User: The target is a DUF192 domain-containing protein from an Acidobacteriota bacterium.

Target sequence: MLRVGFALALLVACSGPSPAEQAAGSSGAVVFPDDTRVRVEIADTAATRERGLMFRESMAENEGMIFVFDASGFYPFWMKDTLIPLDMLWVDAGGRVVSIANSVPPCRADPCPTYSPEADALYVVEVVSGFAKTHGVEVGDALTLVGLP

Starting minibinder: MSLKEELVEEVKEELMEKFGMKNPKNAERLARILVEEFLEIAREYKDSLTYDEFVDLMNRVFFERFGRFPSFKEKAKYMDDIFREEWERIKKSQ

Folding the sequences together gives this model.
């Protein structure tokens, strides 16, 4: 059976969480082992996950996105229509980092490379490029996930 | 080696070559997902869809499962010689 729920929309950030939130309480936070707190937009539907950070021209060092899936699984990612470089962190159900893609470059032209994790995950956290190196984030680190549904 | 396993290997090689997947185990895992879903849905819809309609259907299935990536339609564009050829073989097999 085919299910289709495809919609593309640009998120426009205002003071605080994004304006579109945020109608569903779609922001939270990730706290890293060095106590750095990153405010995250939550992508927990097929549509919001597909949109991701497409077309964003900038992102603050304390901002990011968390992709939330319905079950632990194999979730390769790409950078289609993503205009800024990112770090990608695959995170398991217990909040532990299981895989990292550092400094993933933008992609404006097909085919876009596929970045895959080394283990199954329930979440993917996207932050600014270089974040993991700057904050010493490593595979095995426990993250605190705040405000997730 | 079965036809399915041959397809998995071909798709795996394309994922590594054209889509930058560096870990062969991960490329094989994604290739197997793509091929298994392709074969299952193609056999069900071969008499009711064109190939292009089928690719759109597959893309929606994968979009619901993965959301952000991978797009089946983008992969089919670059693996047309694999997926279109197998689609034609399936249409002829019954």
């Amino acid at each position: 059976m085919l299910r289709v729920g495809f919609a593309l929309a640009l998120l426009v950030a205002c003071s605080g969480p994004s304006p579109a939130e945020q109608a569903a309480g779609s922001s939270g936070a990730v706290v890293f082992p060095d106590d750095t707190r990153v405010r995250v937009e939550i992508a927990d539907t097929a549509a919001t996950r597909e949109r991701g950070l497409m077309f964003r021209e900038s992102m603050a060092e304390n901002e990011g996105m968390i992709f939330v899936f319905d079950a632990s699984g194999f979730y390769p990612f790409w950078m289609k229509d993503t205009l800024i470089p990112l770090d990608m962190l695959w995170v398991d159900a217990g909040g532990r980092v299981v895989s990292i893609a550092n400094s993933v470059p933008p992609c404006r032209a097909d085919p876009c490379p596929t970045y895959s994790p080394e283990a199954d995950a329930l979440y993917v956290v996207e932050v600014v490029s270089g974040f993991a190196k700057t904050h010493g984030v490593e595979v095995g680190d426990a993250l605190t996930l705040v405000g997730l549904p | 080696m079965s036809l399915k396993e041959e397809l998995v290997e071909e798709v795996k090689e394309e994922l590594m070559e054209k889509f930058g997947m560096k870990n062969p185990k991960n490329a094989e895992r994604l290739a197997r997902i793509l091929v298994e879903e392709f074969l299952e849905i193609a056999r069900e819809y071969k008499d009711s869809l064109t190939y292009d309609e089928f690719v759109d259907l597959m893309n929606r299935v994968f979009f619901e499962r993965f959301g952000r990536f991978p797009s089946f339609k983008e992969k089919a564009k670059y693996m047309d010689d694999i997926f279109r050829e197998e689609w034609e073989r399936i249409k002829k097999s019954q």

Advisor: Every structure and outcome here comes from a predictive model, and none from a binding measurement.

User: The first step edits the binder from R to L at position 29, R to W at 68 and Y to F at 78. What happens?

Advisor: Computed binding goes down sharply, so the start remains the baseline. The model cannot place the variant reliably. Binder R68 normally extends from a loop to lie against target R49, E50, M54, F67 and F77, hydrogen bonding to T82 and the backbones of E50 and K80. A rigid tryptophan probably cannot reproduce that. The other edits remove the charge that pairs with target D120 and the hydroxyl that bonds to target D110's backbone, so the blame may be shared.

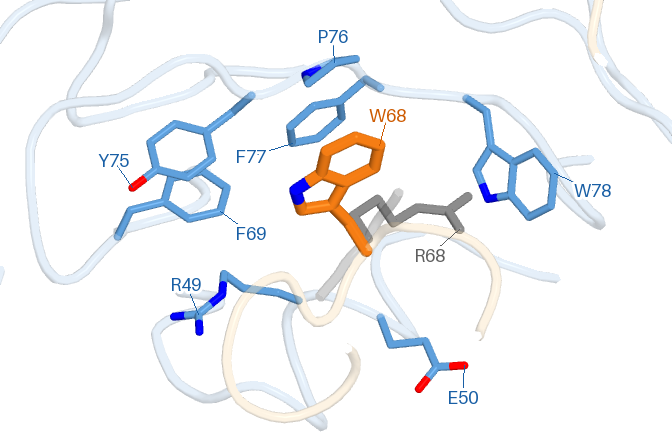
R to W at position 68 near target R49, E50, F77 and W78, with the old side chain gray, the new one orange and target residues blue. The close-ups each come from a single predicted structure, whose polar contacts are dashed; the text goes by what most predictions agree on, which may be fewer bonds.

User: What about E to D at position 74, in helix 4?

Advisor: It is predicted to be neutral, and the baseline stays. Like glutamate, the shorter aspartate rests on target W78, forms a salt bridge with K80 and sits near the like charge of D110. Either acid seems to serve.

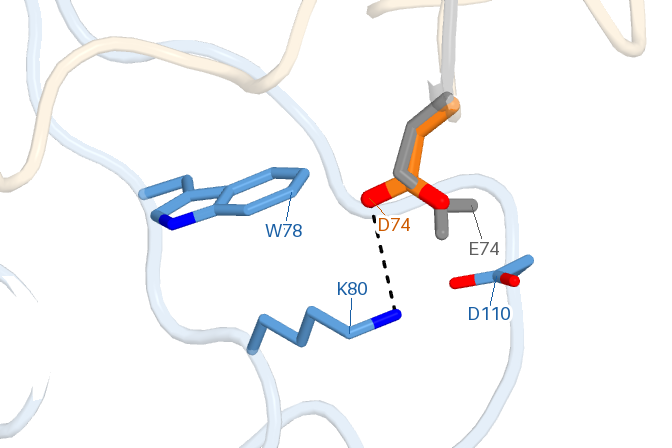
E to D at position 74, with target W78, K80 and D110.

User: And F to L at position 19, R to Y at 68 and Y to F at 78?

Advisor: The variant scores far below the baseline and is dropped, with no dependable pose. In helix 1, binder F19 lies against target P111, which leucine may cover less well. An aromatic ring again replaces R68, plausibly breaking its hydrogen bonds, but both steps also change binder Y78, so neither isolates the arginine.

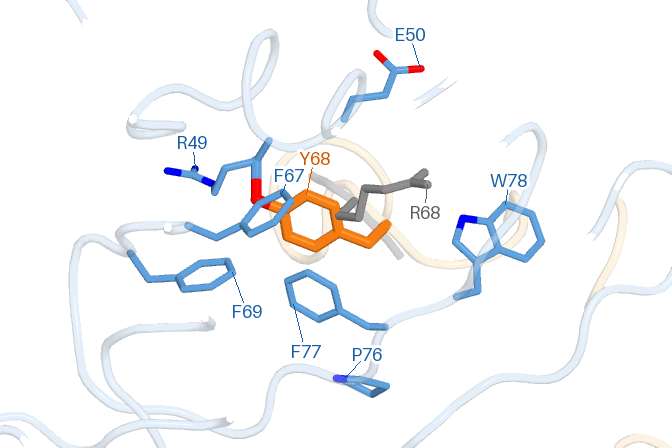
R to Y at position 68, with target R49, E50, F67 and F77.

User: How does F to D at loop position 66 fare?

Advisor: It underperforms in silico and is not kept. The phenylalanine sits against target Y75 and P76, whereas aspartate makes no lasting contact, and binder R68 loses its hydrogen bond to target E50's backbone. Those target rings probably favor a large nonpolar partner over a small charged one.

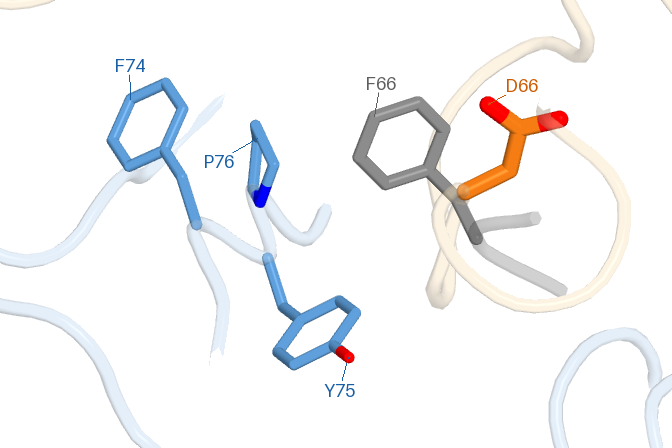
F to D at position 66, with target F74, Y75 and P76.

User: Suppose we change K to L at position 18 and K to R at 77?

Advisor: The pair is predicted to be deleterious, leaving the baseline as it is. Binder position 18 only grazes target P111 with either residue, and arginine at 77 keeps the salt bridge to target D110. The contacts do not explain the decline.

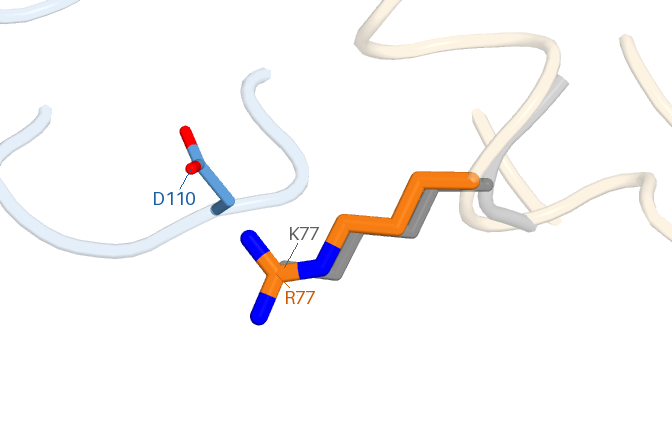
K to R at position 77, with target D110.

User: What follows from F to E at position 63 and Y to Q at 78?

Advisor: Computed binding goes down, and neither edit is retained. From helix 3, binder F63 leans on target A46 and E50. Glutamate hardly reaches them and may be repelled by E50. Glutamine at 78 gives up the tyrosine's hydrogen bond to target D110 and its packing against D110 and P111. Either loss could matter.

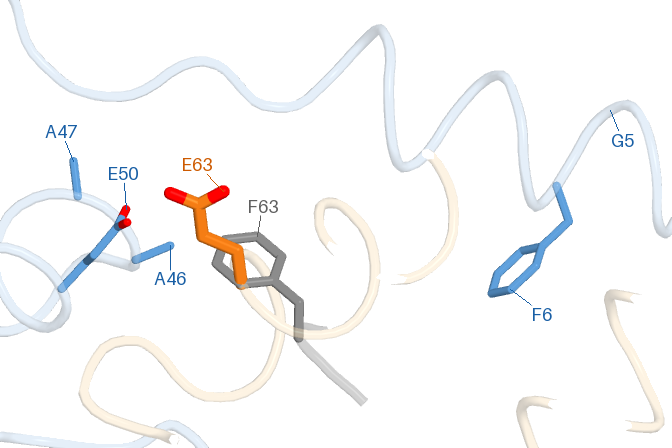
F to E at position 63, with target A46, A47 and E50.

User: Take I to R at position 33, R to E at 60 and F to D at 63.

Advisor: By the model, that design is far less likely to bind, and it is discarded. No reliable pose emerges. A charged arginine replaces the isoleucine that touches target F74, and position 63 again presents an acid toward target E50. Binder R60 has no regular target contact, though reversing its charge could add to any repulsion.

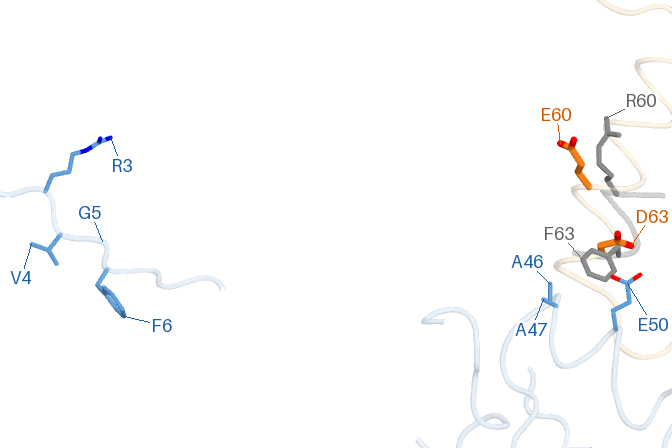
F to D at position 63 and R to E at 60, with target A46, A47 and E50.

User: What does F to W at position 66 do?

Advisor: It outperforms the starting design in silico and becomes the baseline. The contacts do not show why: tryptophan only brushes target F69 and Y75, where phenylalanine packs against Y75 and P76. Binder R68 also loses its contact with target M54 and its bond to K80's backbone. Given the aspartate result, a large aromatic appears to suit this position.

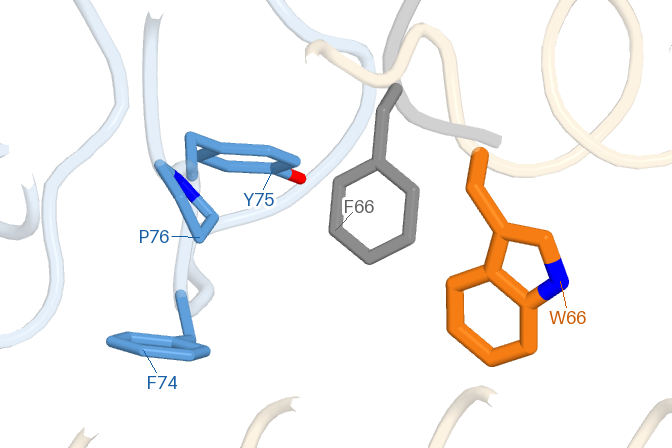
F to W at position 66, with target F74, Y75 and P76.

User: Now N to F at position 23 and F to E at 69, both in loops?

Advisor: Together they are predicted to be strongly deleterious, so the baseline holds. The model finds no convincing placement. Phenylalanine cannot supply binder N23's hydrogen bond to target E118, and glutamate puts a charge where binder F69 meets the nonpolar ring of target P76. Their effects cannot be separated.

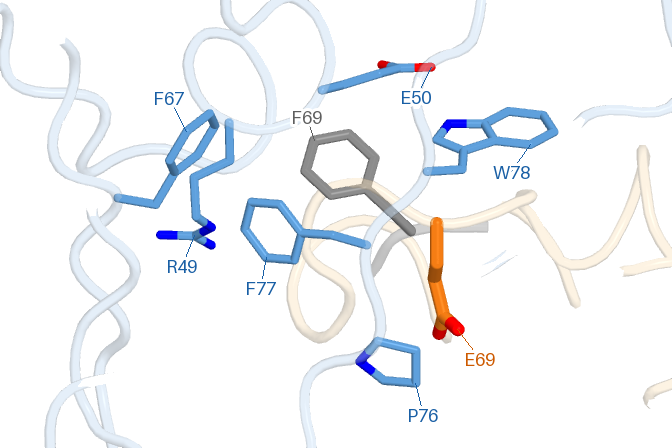
F to E at position 69, with target P76, F77 and W78.

User: How about E to D at position 74 with K to F at 75?

Advisor: This scores above the baseline, and both edits carry forward. In the outgoing baseline, binder E74 bonds to target C112's backbone and lacks the K80 salt bridge. Aspartate trades that bond for the bridge while staying on target W78. Binder K75 skims target T114, and F75 has no persistent contact.

Elsewhere, binder W66 gains target P76, F63 gains A47, and E64's backbone bonds to R49. Binder M21, N23 and Y78 lose contacts with target T114, E118 and D110, respectively. Since aspartate alone is neutral in the starting design, the gain may depend on F75 or on the combination with W66.

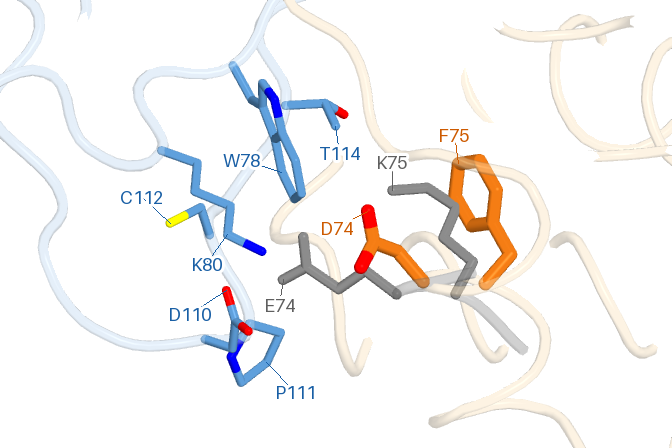
E to D at position 74 and K to F at 75, with target W78, K80, C112 and T114.

User: And F to I at position 19, R to W at 29 and F to V at 69?

Advisor: Computed binding falls steeply, and the baseline stands. The pose is too uncertain to read. Binder F19 makes a backbone hydrogen bond with target T114, which branched isoleucine might disturb. Tryptophan cannot form R29's salt bridge to target D120, and valine offers target P76 less surface. No single cause stands out.

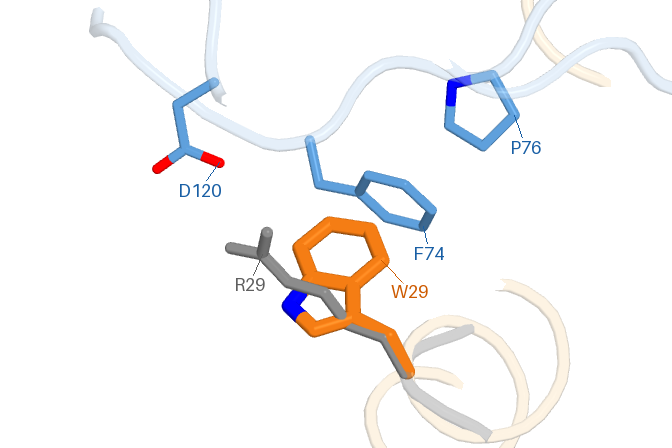
R to W at position 29, with the variant laid onto the earlier pose beside target F74, P76 and D120.

User: What of R to P at position 65, F to V at 69 and Y to N at 78?

Advisor: The variant badly underperforms in silico and is set aside. Binder R65 only skirts target F69 and Y75, while proline meets E50. Valine keeps target P76 and adds F77, and asparagine keeps P111 and bonds to D110. However, binder F63 leaves target A46, A47 and E50. Proline, which lacks a backbone NH, may distort helix 3, so new contacts need not mean a better fit.

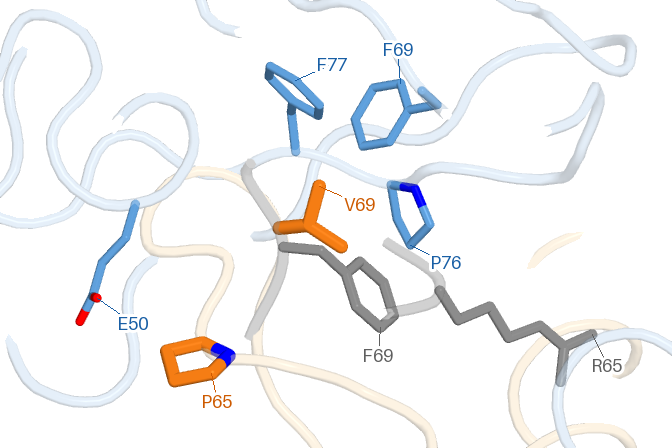
F to V at position 69 and R to P at 65, with the old binder laid onto the new pose beside target E50, P76 and F77.

User: What happens with M to F at position 79, in helix 4?

Advisor: It scores below the baseline and is left behind. Neither residue touches the target consistently, and binder I33 even gains contact with target F74. The interface offers no explanation, though the ring might fit poorly within the binder.

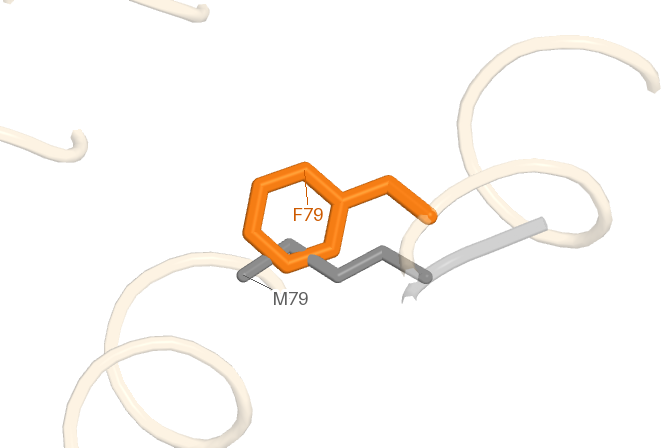
M to F at position 79, with no target residue close enough to draw.

User: Consider R to Y at position 29, L to A at 49 and F to G at 63.

Advisor: The model rates this more likely to bind, making it the new baseline. In helix 2, tyrosine stays against target F74, a reasonable aromatic pairing, but forgoes the D120 salt bridge. Binder position 49 has no stable target contact either way, and glycine surrenders the packing on target A46, A47 and E50.

Meanwhile binder F19 gains target W78, F69 gains T114, and W66's backbone bonds to R49, while N26 loses S116. The binder may settle differently without the ring at 63, though no edit can be credited alone. The earlier acids there may have cost more through their charge than through lost packing.

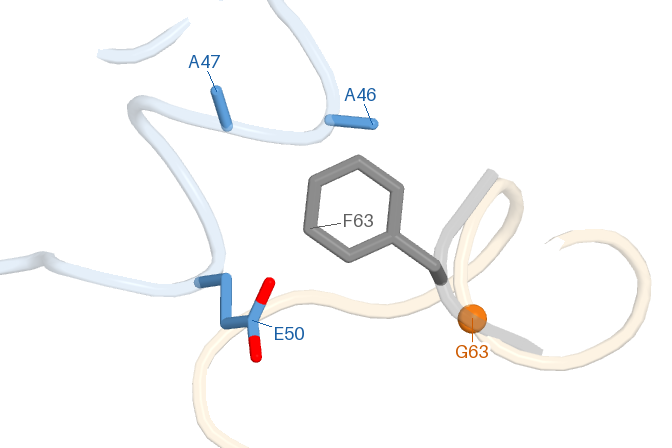
F to G at position 63, with target A46, A47 and E50.

User: What about E to P at position 64, F to Q at 69 and K to E at 77?

Advisor: Computed binding drops a long way, and the edits are rejected. Proline loses the backbone bond to target R49 and merely grazes A46. Glutamine keeps target P76 but loses T114. Glutamate at 77 ends the salt bridge with target D110, which probably repels it. Binder W66 also loses target R49 and P76, and new contacts from binder F19 and R68 apparently do not compensate.

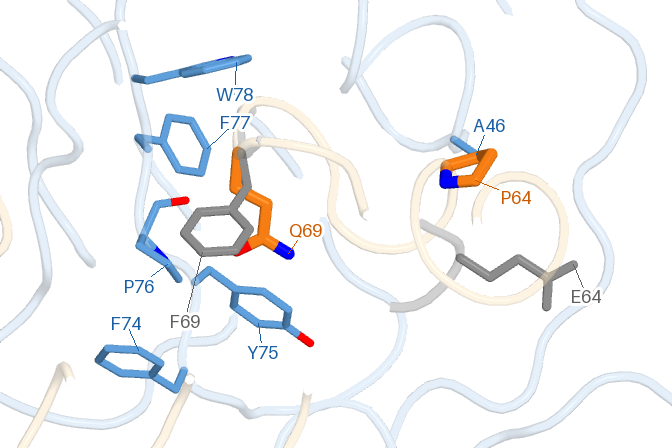
F to Q at position 69 and E to P at 64, with the old binder laid onto the new pose beside target A46, P76 and W78.

User: And G to A at position 67 with P to W at 70?

Advisor: This scores well below the baseline, which is unchanged, and yields no trustworthy pose. Binder G67 lightly touches target R49, E50, F69 and F77, while P70 fits against W78 and T114. Both flank R68, so added bulk and altered backbone preferences could misshape its loop.

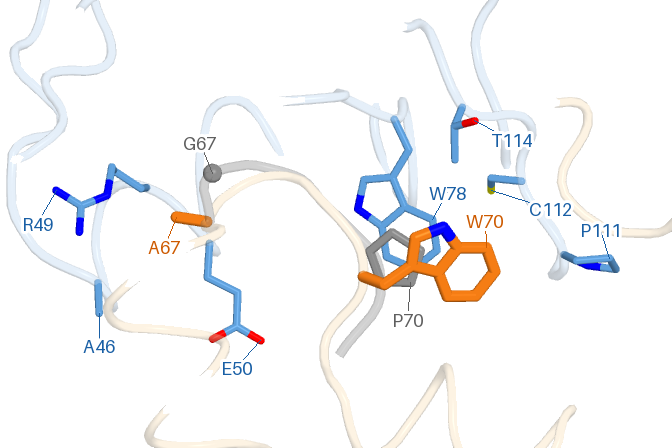
P to W at position 70 and G to A at 67, with target R49, E50, W78 and T114.

User: How do G to N at position 20, R to K at 65 and D to G at 74 fare?

Advisor: They are predicted to be highly deleterious and are not adopted. The placement is again uncertain. Binder G20 has only glancing contact with target P113 and T114, as R65 does with F69 and Y75. Losing D74's packing on target W78 and salt bridge to K80 is a plausible cause, and glycine can also weaken a helix.

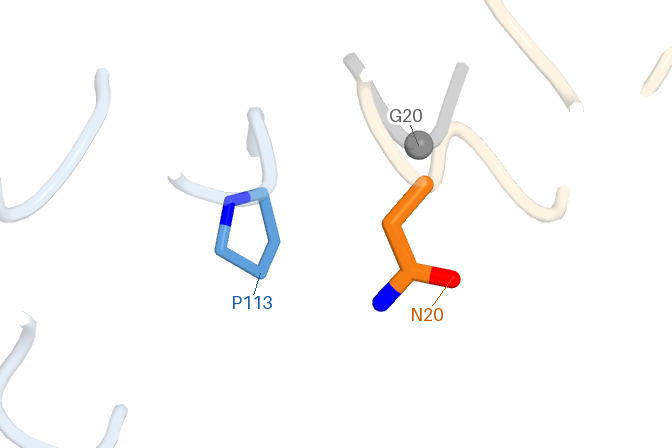
G to N at position 20, with target P113.

User: Which design is best overall, and what does this target want?

Advisor: The best carries Y29, A49, G63, W66, D74 and F75. It far outperforms the start in silico, with a confidently predicted interface.

Final sequence: MSLKEELVEEVKEELMEKFGMKNPKNAEYLARILVEEFLEIAREYKDSATYDEFVDLMNRVFGERWGRFPSFKDFAKYMDDIFREEWERIKKSQ

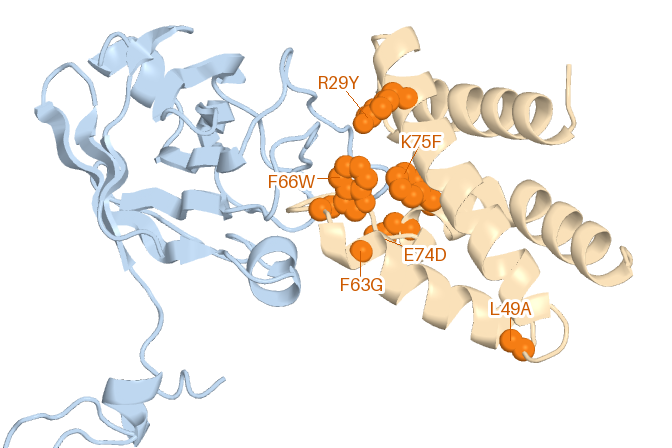
The final complex, with the target pale blue, the binder pale orange and side chains that differ from the start as orange spheres.

The predictions favor a binder loop with a large aromatic at 66 against target Y75 and P76, followed by G67, R68, F69 and P70. The arginine lies along target G52, M54, F67, F77 and W78 and bonds to the backbones of E50 and K80. Binder F69 and P70 cover target P76, W78 and T114, while the backbones of binder 64 and 66 bond to target R49.

Around that loop, they favor an acid at 74 for target K80, lysine at 77 for D110, and rings at 19 and 78 for W78 and P111. Binder M21, N26 and Y29 gather around target F74.

They disfavor aspartate at 66 and phenylalanine at 79. More tentatively, because these edits come in groups, they argue against acids at 63, 69 or 77, aromatics at 68, proline at 64 or 65, and extra bulk at 67 or 70.